The target is a DUF3489 domain-containing protein from Alphaproteobacteria.

Target sequence: MASRTPKSSNHKLDKANNAAARKTATATPTKLDRMISLLSQENGSSLEELCTVTGWQAHSVRGAIAGALKKKGHAITSEKIDGVRRYRIGDPQ

Starting minibinder sequence: PPYYEFSKSEIAAILIMAERERPYLEADMKKDWSPEEIEALTLLAMYEEANDYKEDGKFDLFLNAP

Predicted starting complex, target first:
């Protein structure tokens, strides 16, 4: 009796509600939301890290940074450190 | 950081890449963005990438980016 599954949620999710399963999948953070999370870190994020969390090519990530983050009102800064550009959400002063 | 000015031929290369890469951005973004917005985001993405290549003196590799 060593099974300690910490699973107390009463989820009868898979059988009756395929739409709920889809809704749960679509309710996960968007790829843009994942980017914002990484970009909000103290060290920001590199293009490679952003590609990893989104599954996007670098081109898609660059477009999202330049356009989508403007839509949310974020100011993005970047700098090259050891030949790698790091992006980070900053605040306008 | 400052953005470089591109020649007409370099701008043409950016536009070519934007057309090539647009389907991939659409696959990623069509739920949240209109086709016109995705076109603009794609162009911005290629412009940013081209600027990075030019900053490094590697623009000749841009159309053959790894």
């Amino acid at each position: 009796m060593a099974s300690r599954t910490p699973k107390s949620s009463n989820h009868k999710l898979d059988k009756a509600n395929n739409a709920a399963a889809r809704k749960t999948a679509t309710a996960t953070p968007t790829k843009l939301d994942r980017m914002i999370s990484l970009l909000s870190q103290e060290n920001g994020s590199s293009l490679e890290e952003l590609c990893t969390v989104t599954g996007w090519q670098a081109h898609s990530v660059r477009g999202a940074i330049a356009g989508a983050l403007k839509k949310k009102g974020h100011a993005i800064t970047s700098e090259k450190i050891d030949g790698v550009r790091r992006y980070r959400i900053g605040d306008p002063q | 950081p400052p953005y470089y000015e591109f020649s007409k031929s370099e701008i043409a290369a950016i536009l070519i890449m934007a057309e090539r890469e647009r389907p991939y951005l659409e696959a990623d973004m069509k739920k949240d963005w209109s086709p016109e917005e995705i076109e603009a985001l794609t162009l911005l993405a290629m412009y940013e990438e081209a600027n990075d290549y030019k900053e490094d003196g590697k623009f000749d590799l841009f159309l053959n980016a790894p």

All structures and outcomes described here are computed predictions, and none has been measured in an experiment.

The first variant changes D to F at position 28, in the binder's first helix, where the aspartate lies against target W56 and hydrogen-bonds to target S60. The substitution is predicted to be deleterious, so the starting design remains the reference for comparison. No reliable bound structure emerges. A phenyl ring cannot make the hydrogen bond and is probably too bulky for the site.

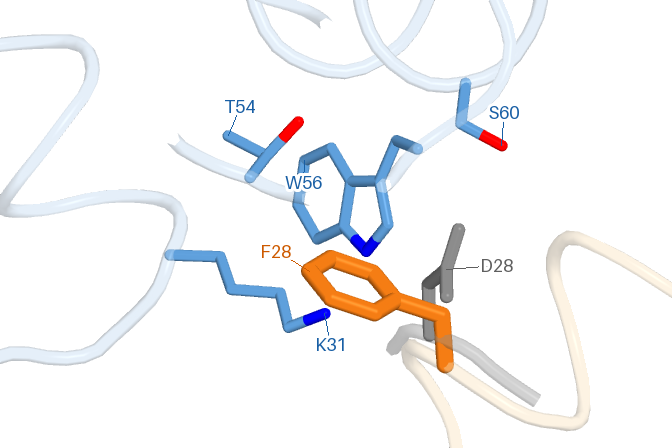
D to F at position 28, overlaid on the reference pose, with the old side chain in gray, the new one in orange and target K31, T54, W56 and S60 in blue. These views use one predicted model apiece and draw its polar contacts as dashes; the discussion ignores those that don't recur across predictions.

In the second helix, binder A45 sits against target H59 and R62. Changing A to L at position 45 is predicted to weaken binding. The variant cannot be placed on the target with confidence, and the likely explanation is that leucine needs more room than this close approach allows.

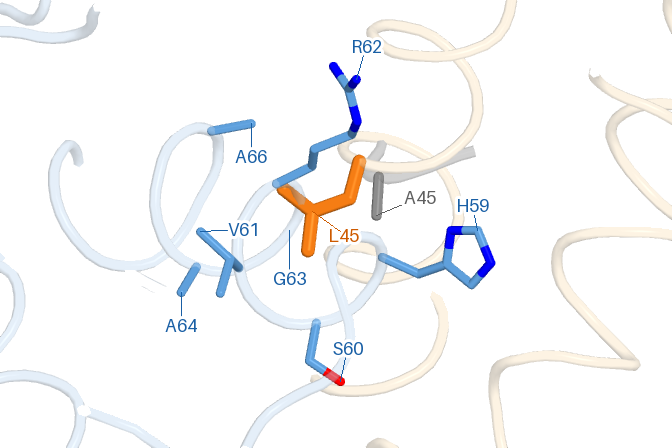
A to L at position 45, overlaid on the reference pose, with target H59, R62, G63 and their neighbors.

Next comes E to S at position 49, where the glutamate hydrogen-bonds to target H59 and forms a salt bridge with target R62. The effect is predicted to be neutral, and the reference is kept. Serine touches H59 and hydrogen-bonds to its backbone as the binder shifts. Binder M17 reaches H59, binder L25 moves over to target W56, and binder E21 replaces D28 as the hydrogen-bond partner of target S60. These adjustments may offset the lost salt bridge.

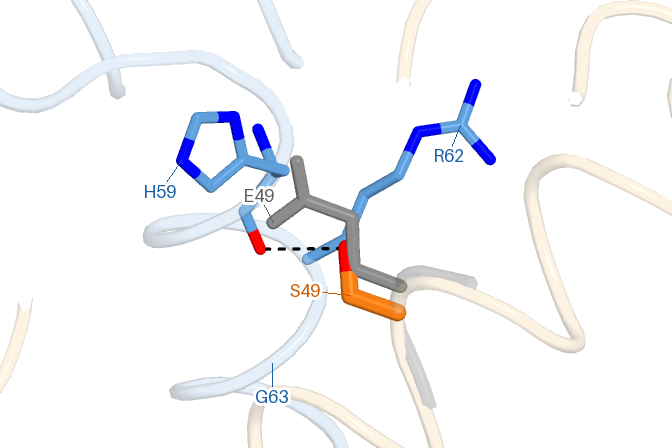
E to S at position 49, with the reference binder overlaid on the new pose beside target H59, R62 and G63.

One variant pairs E to A at position 21 with L to I at position 44. Binder E21 rests against target H59, and binder L44 against target A66. Together the substitutions are predicted to be deleterious, and they yield no trustworthy pose. Either a lost contact with H59 or a β-branched side chain in the helix could be responsible.

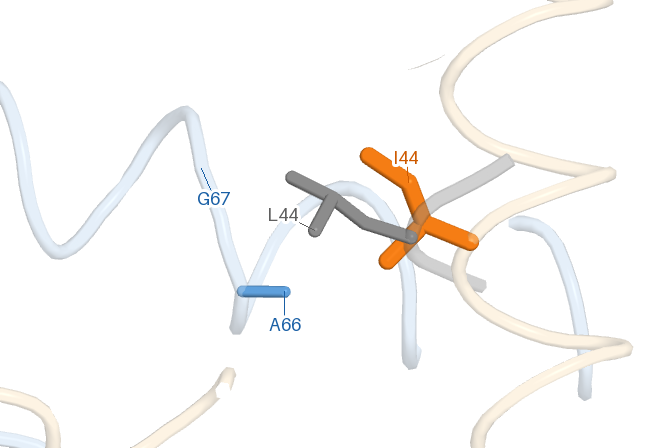
L to I at position 44, with target A66 and G67.

Binder E48, in the second helix, only grazes target R62 and A66. Substituting E to D at position 48 is predicted to strengthen binding greatly, and this variant becomes the reference. The aspartate forms a salt bridge with R62 and a hydrogen bond with target Y87, while binder E49 settles against target H59. Since the charge is unchanged, the gain probably comes from geometry: with one methylene fewer, the carboxylate sits where both partners can reach it.

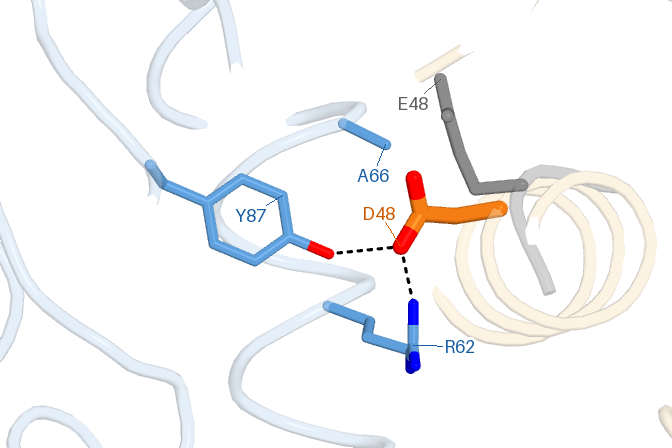
E to D at position 48, with target R62, A66 and Y87.

Farther along that helix, D to H at position 56 replaces an aspartate that pairs with target K80. The prediction is a strongly deleterious effect, with no dependable structure for the complex. Histidine carries no negative charge, so losing the attraction to the lysine is a plausible cause.

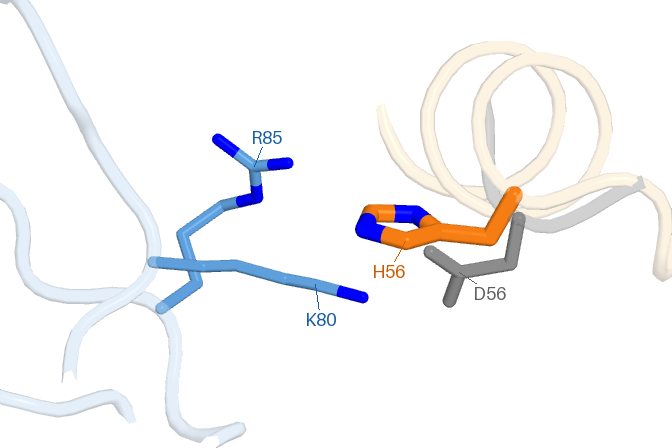
D to H at position 56, overlaid on the reference pose, with target K80 and R85.

The next variant alters two loop residues, P to S at position 1 and W to F at position 33. The proline just brushes target S78 and R85, while the tryptophan lies against target L32, W56 and A68. This combination is predicted to be beneficial, and both substitutions enter the reference. Serine makes no persistent contact with the target, and phenylalanine retains only A68. The contacts do not explain the gain, and this variant alone cannot assign it to either change.

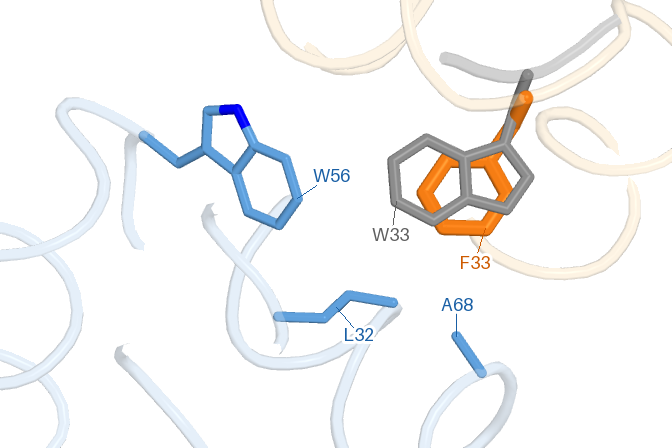
W to F at position 33, with target L32, W56 and A68.

Changing S to P at position 1 replaces that largely unengaged serine while leaving binder F33 in place. Binding is predicted to weaken, so serine stays. The restored proline makes only a glancing contact with target S78. Serine therefore appears to contribute in its own right, perhaps through the conformation of the binder's N terminus, while the value of F33 remains unsettled.

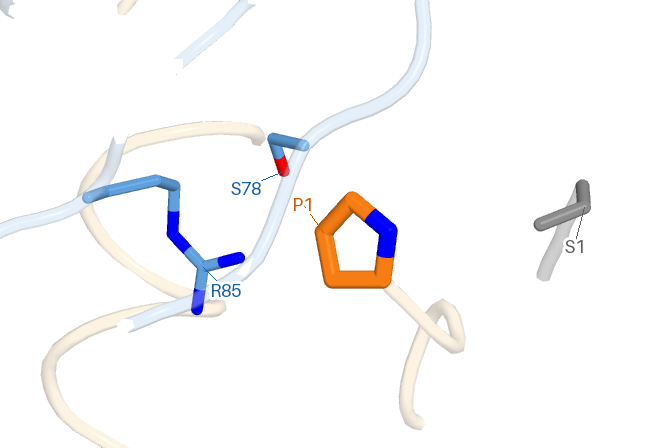
S to P at position 1, with the reference binder overlaid on the new pose near target S78 and R85.

Another variant makes the substitution D to Q at position 28. In the current reference, the aspartate nestles against target W56 and S60, with a main-chain hydrogen bond to W56 and further bonds to S60 and the backbone of target Q57. The change is predicted to weaken binding severely. Glutamine keeps these hydrogen-bond partners and adds the backbone of target G55, although binder Y24 loses its contact with Q57. The contacts alone hardly explain so large a penalty. Taken with the phenylalanine result, it suggests that the site prefers a short, negatively charged side chain.

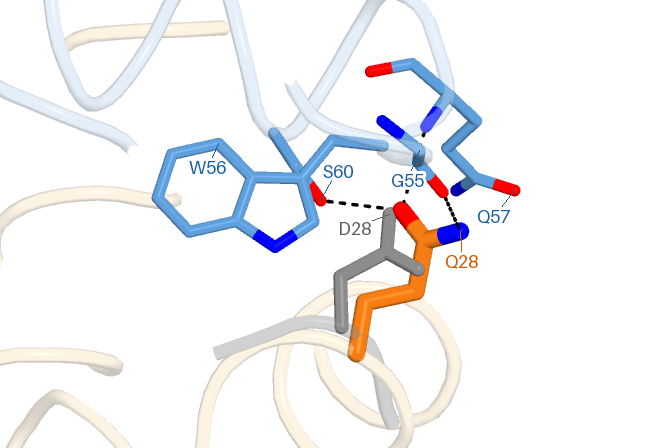
D to Q at position 28, with target G55, W56, Q57 and S60.

M to Y at position 46 is then combined with E to Y at position 49. Both original residues touch target H59, and the glutamate also hydrogen-bonds to it and lies along target R62. The pair is predicted to be deleterious. Both tyrosines contact H59, with Y46 now supplying a hydrogen bond and Y49 still meeting R62. In the first helix, however, binder E21 loses H59 and binder Y24 loses target Q57, which suggests that the added bulk displaces neighboring contacts.

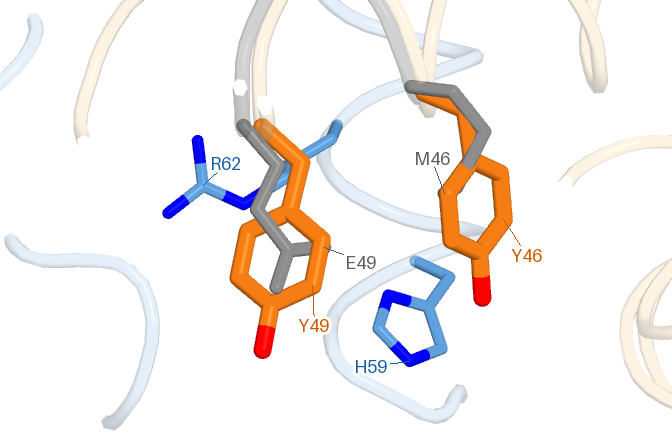
M to Y at position 46 and E to Y at position 49, with target H59 and R62.

Made alone, M to Y at position 46 replaces the methionine beside target H59 and leaves binder E49 intact. It is predicted to be strongly deleterious. The tyrosine again touches and hydrogen-bonds to H59, and binder E21 and Y24 lose the same contacts as before. A new salt bridge between binder E37 and target K71 does not compensate. Y46 is thus sufficient to cause the disruption, probably by crowding H59, and Y49 may have softened its effect in the paired variant.

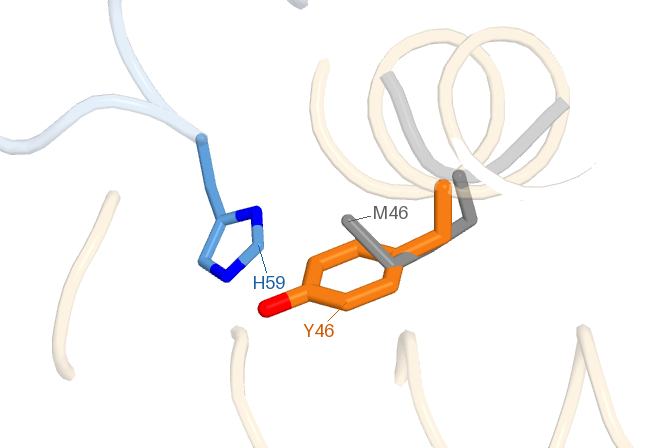
M to Y at position 46, with target H59.

Back in the first helix, binder L25 leans on target H59 and S60. Exchanging L to M at position 25 is predicted to be neutral, and leucine is retained. Methionine covers the same residues, though contacts lapse between binder Y24 and target Q57 and between binder E49 and H59. Either hydrophobic side chain seems able to fill this space.

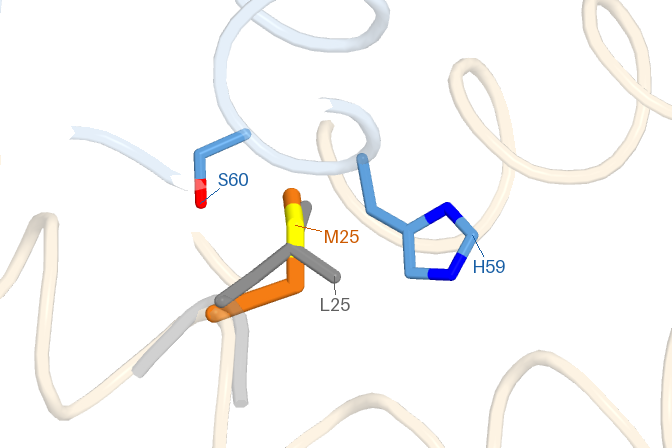
L to M at position 25, with target H59 and S60.

One helical turn away, E to N at position 21 replaces a glutamate that touches and hydrogen-bonds to target H59. The substitution is predicted to be beneficial and is carried into the reference. Asparagine preserves both interactions. Binder P66 gains a backbone hydrogen bond to H59, while binder E49 no longer presses against that residue. A shorter, uncharged amide may fit these crowded surroundings better and leave room for the binder's C terminus.

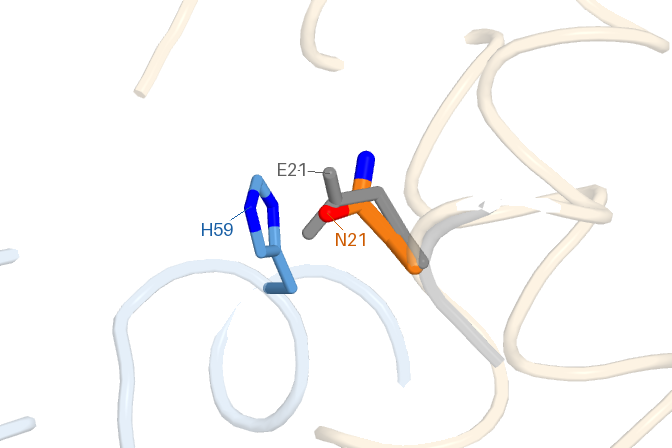
E to N at position 21, with target H59.

Binder A40, early in the second helix, has no lasting contact with the target. With A to E at position 40, binding is predicted to strengthen, and the variant becomes the reference. The glutamate forms a salt bridge with target K71. It probably helps by extending the interface to a positive charge beyond alanine's reach, without disturbing existing contacts.

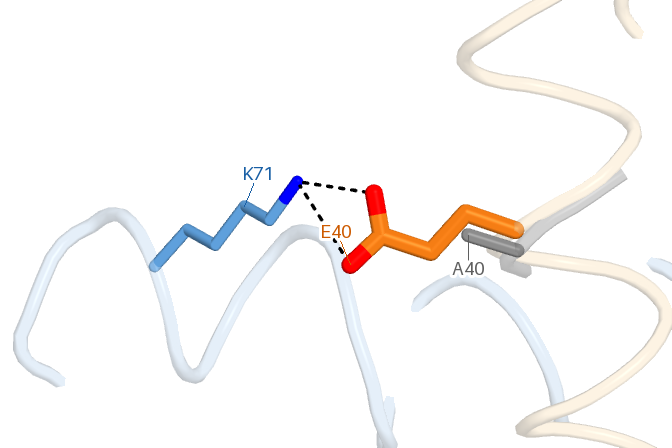
A to E at position 40, with target K71.

The following variant joins L to I at position 44 with E to R at position 55. The leucine contacts target A66, and the glutamate forms a salt bridge with target R85. A large weakening of binding is predicted. Isoleucine touches target A66 and G67, while binder D48 comes against A66 and loses its hydrogen bond to target Y87. The new arginine puts a positive charge close to R85. Repulsion is a likely contributor, but I44 appears in both deleterious variants that alter position 44 and may share the responsibility.

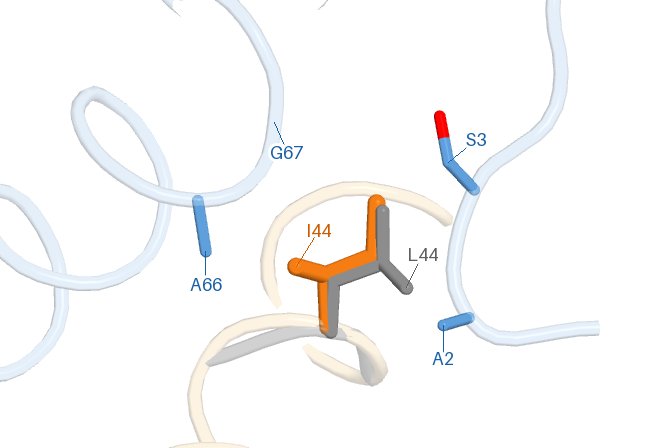
L to I at position 44, with the reference binder overlaid on the new pose and target A2, S3, A66 and G67 drawn.

M to L at position 29 is paired with E to P at position 49. The methionine rests on target W56 and S60, and the glutamate hydrogen-bonds to target H59 and touches target R62. These substitutions are predicted to be highly deleterious, and the binder's placement becomes uncertain. Proline is the natural suspect, because it lacks the amide hydrogen needed within a helix and serine was tolerated here, but an effect of the leucine cannot be excluded.

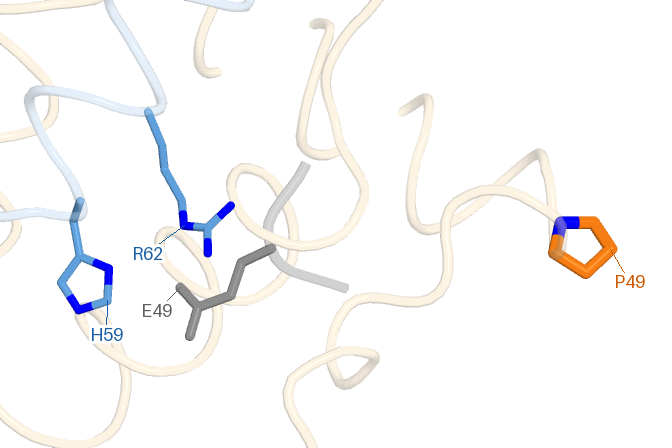
E to P at position 49, overlaid on the reference pose, with target H59 and R62.

A single substitution, M to Q at position 29, replaces the same methionine against target W56 and S60. It is predicted to weaken binding. Glutamine keeps both contacts and adds a hydrogen bond to the S60 backbone, and binder F33 now reaches target L32. The added bond may not repay the cost of stripping water from a polar amide next to the tryptophan ring.

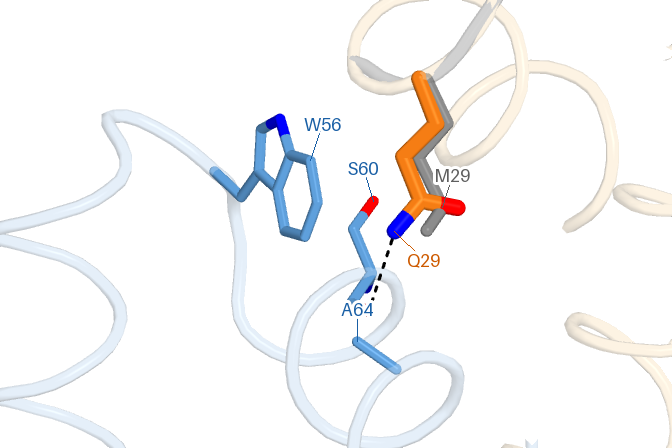
M to Q at position 29, with target W56, S60 and A64.

Binder A45 now lies against target R62. Changing A to Y at position 45 is predicted to be strongly deleterious. Tyrosine contacts R62 and target H59 and hydrogen-bonds to the histidine. Binder Y24 trades its contact with target Q57 for a backbone hydrogen bond to target S60, and binder F33 gains target L32 and W56, but binder N21 and M46 no longer sit snugly against H59. As with leucine, the likely problem is too much bulk in a space suited to a methyl group.

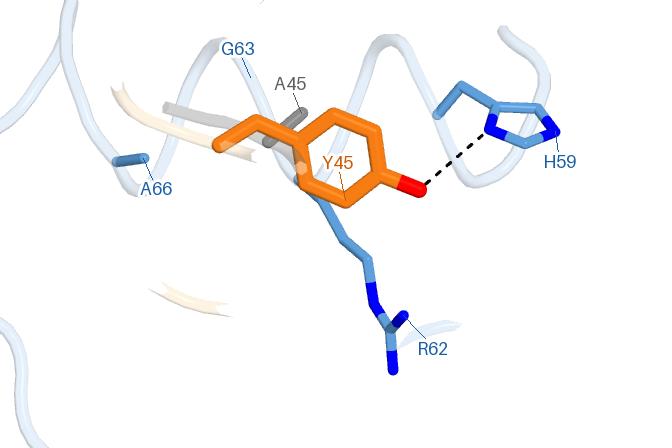
A to Y at position 45, with target H59, R62, G63 and A66.

The best design overall carries P to S at position 1, E to N at position 21, W to F at position 33, A to E at position 40 and E to D at position 48. It is predicted to bind far better than the starting design, and its interface is modelled with confidence.

Final minibinder sequence: SPYYEFSKSEIAAILIMAERNRPYLEADMKKDFSPEEIEELTLLAMYDEANDYKEDGKFDLFLNAP

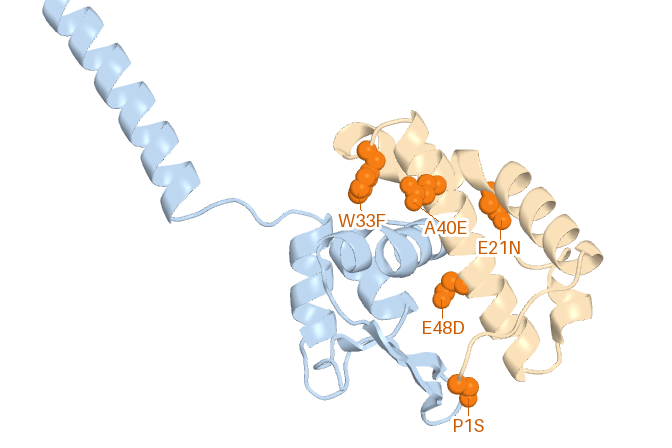
The whole final complex, with the target in pale blue, the binder in pale orange and the side chains that differ from the start as orange spheres.

Against this target, the predictions favor a second helix whose acidic side chains line up with the target's basic residues. Binder E40 meets target K71, D48 meets target R62 and Y87, D52 meets target R62 and R85, E55 meets target R85, and D56 meets target K80. Length matters as well as charge, with aspartate much preferred to glutamate at position 48.

Around target W56, H59 and S60, the predictions favor short polar side chains at binder N21 and D28, methionine at positions 29 and 46, leucine or methionine at 25, and a small alanine at 45. Position 49 tolerates serine in place of glutamate, at least in the starting design. Binder F33, L41 and L44 provide hydrophobic cover for the target's glycines and alanines between G63 and A68, though their individual preferences are not established.

The predictions argue against larger side chains at binder positions 28, 45 and 46, a polar amide at 29, proline at 1 and loss of the acid at 56. Paired variants also cast doubt on isoleucine at 44, proline at 49 and a positive charge at 55. An extra hydrogen bond is not enough to recommend a substitution, especially when the new side chain displaces its neighbors around target H59.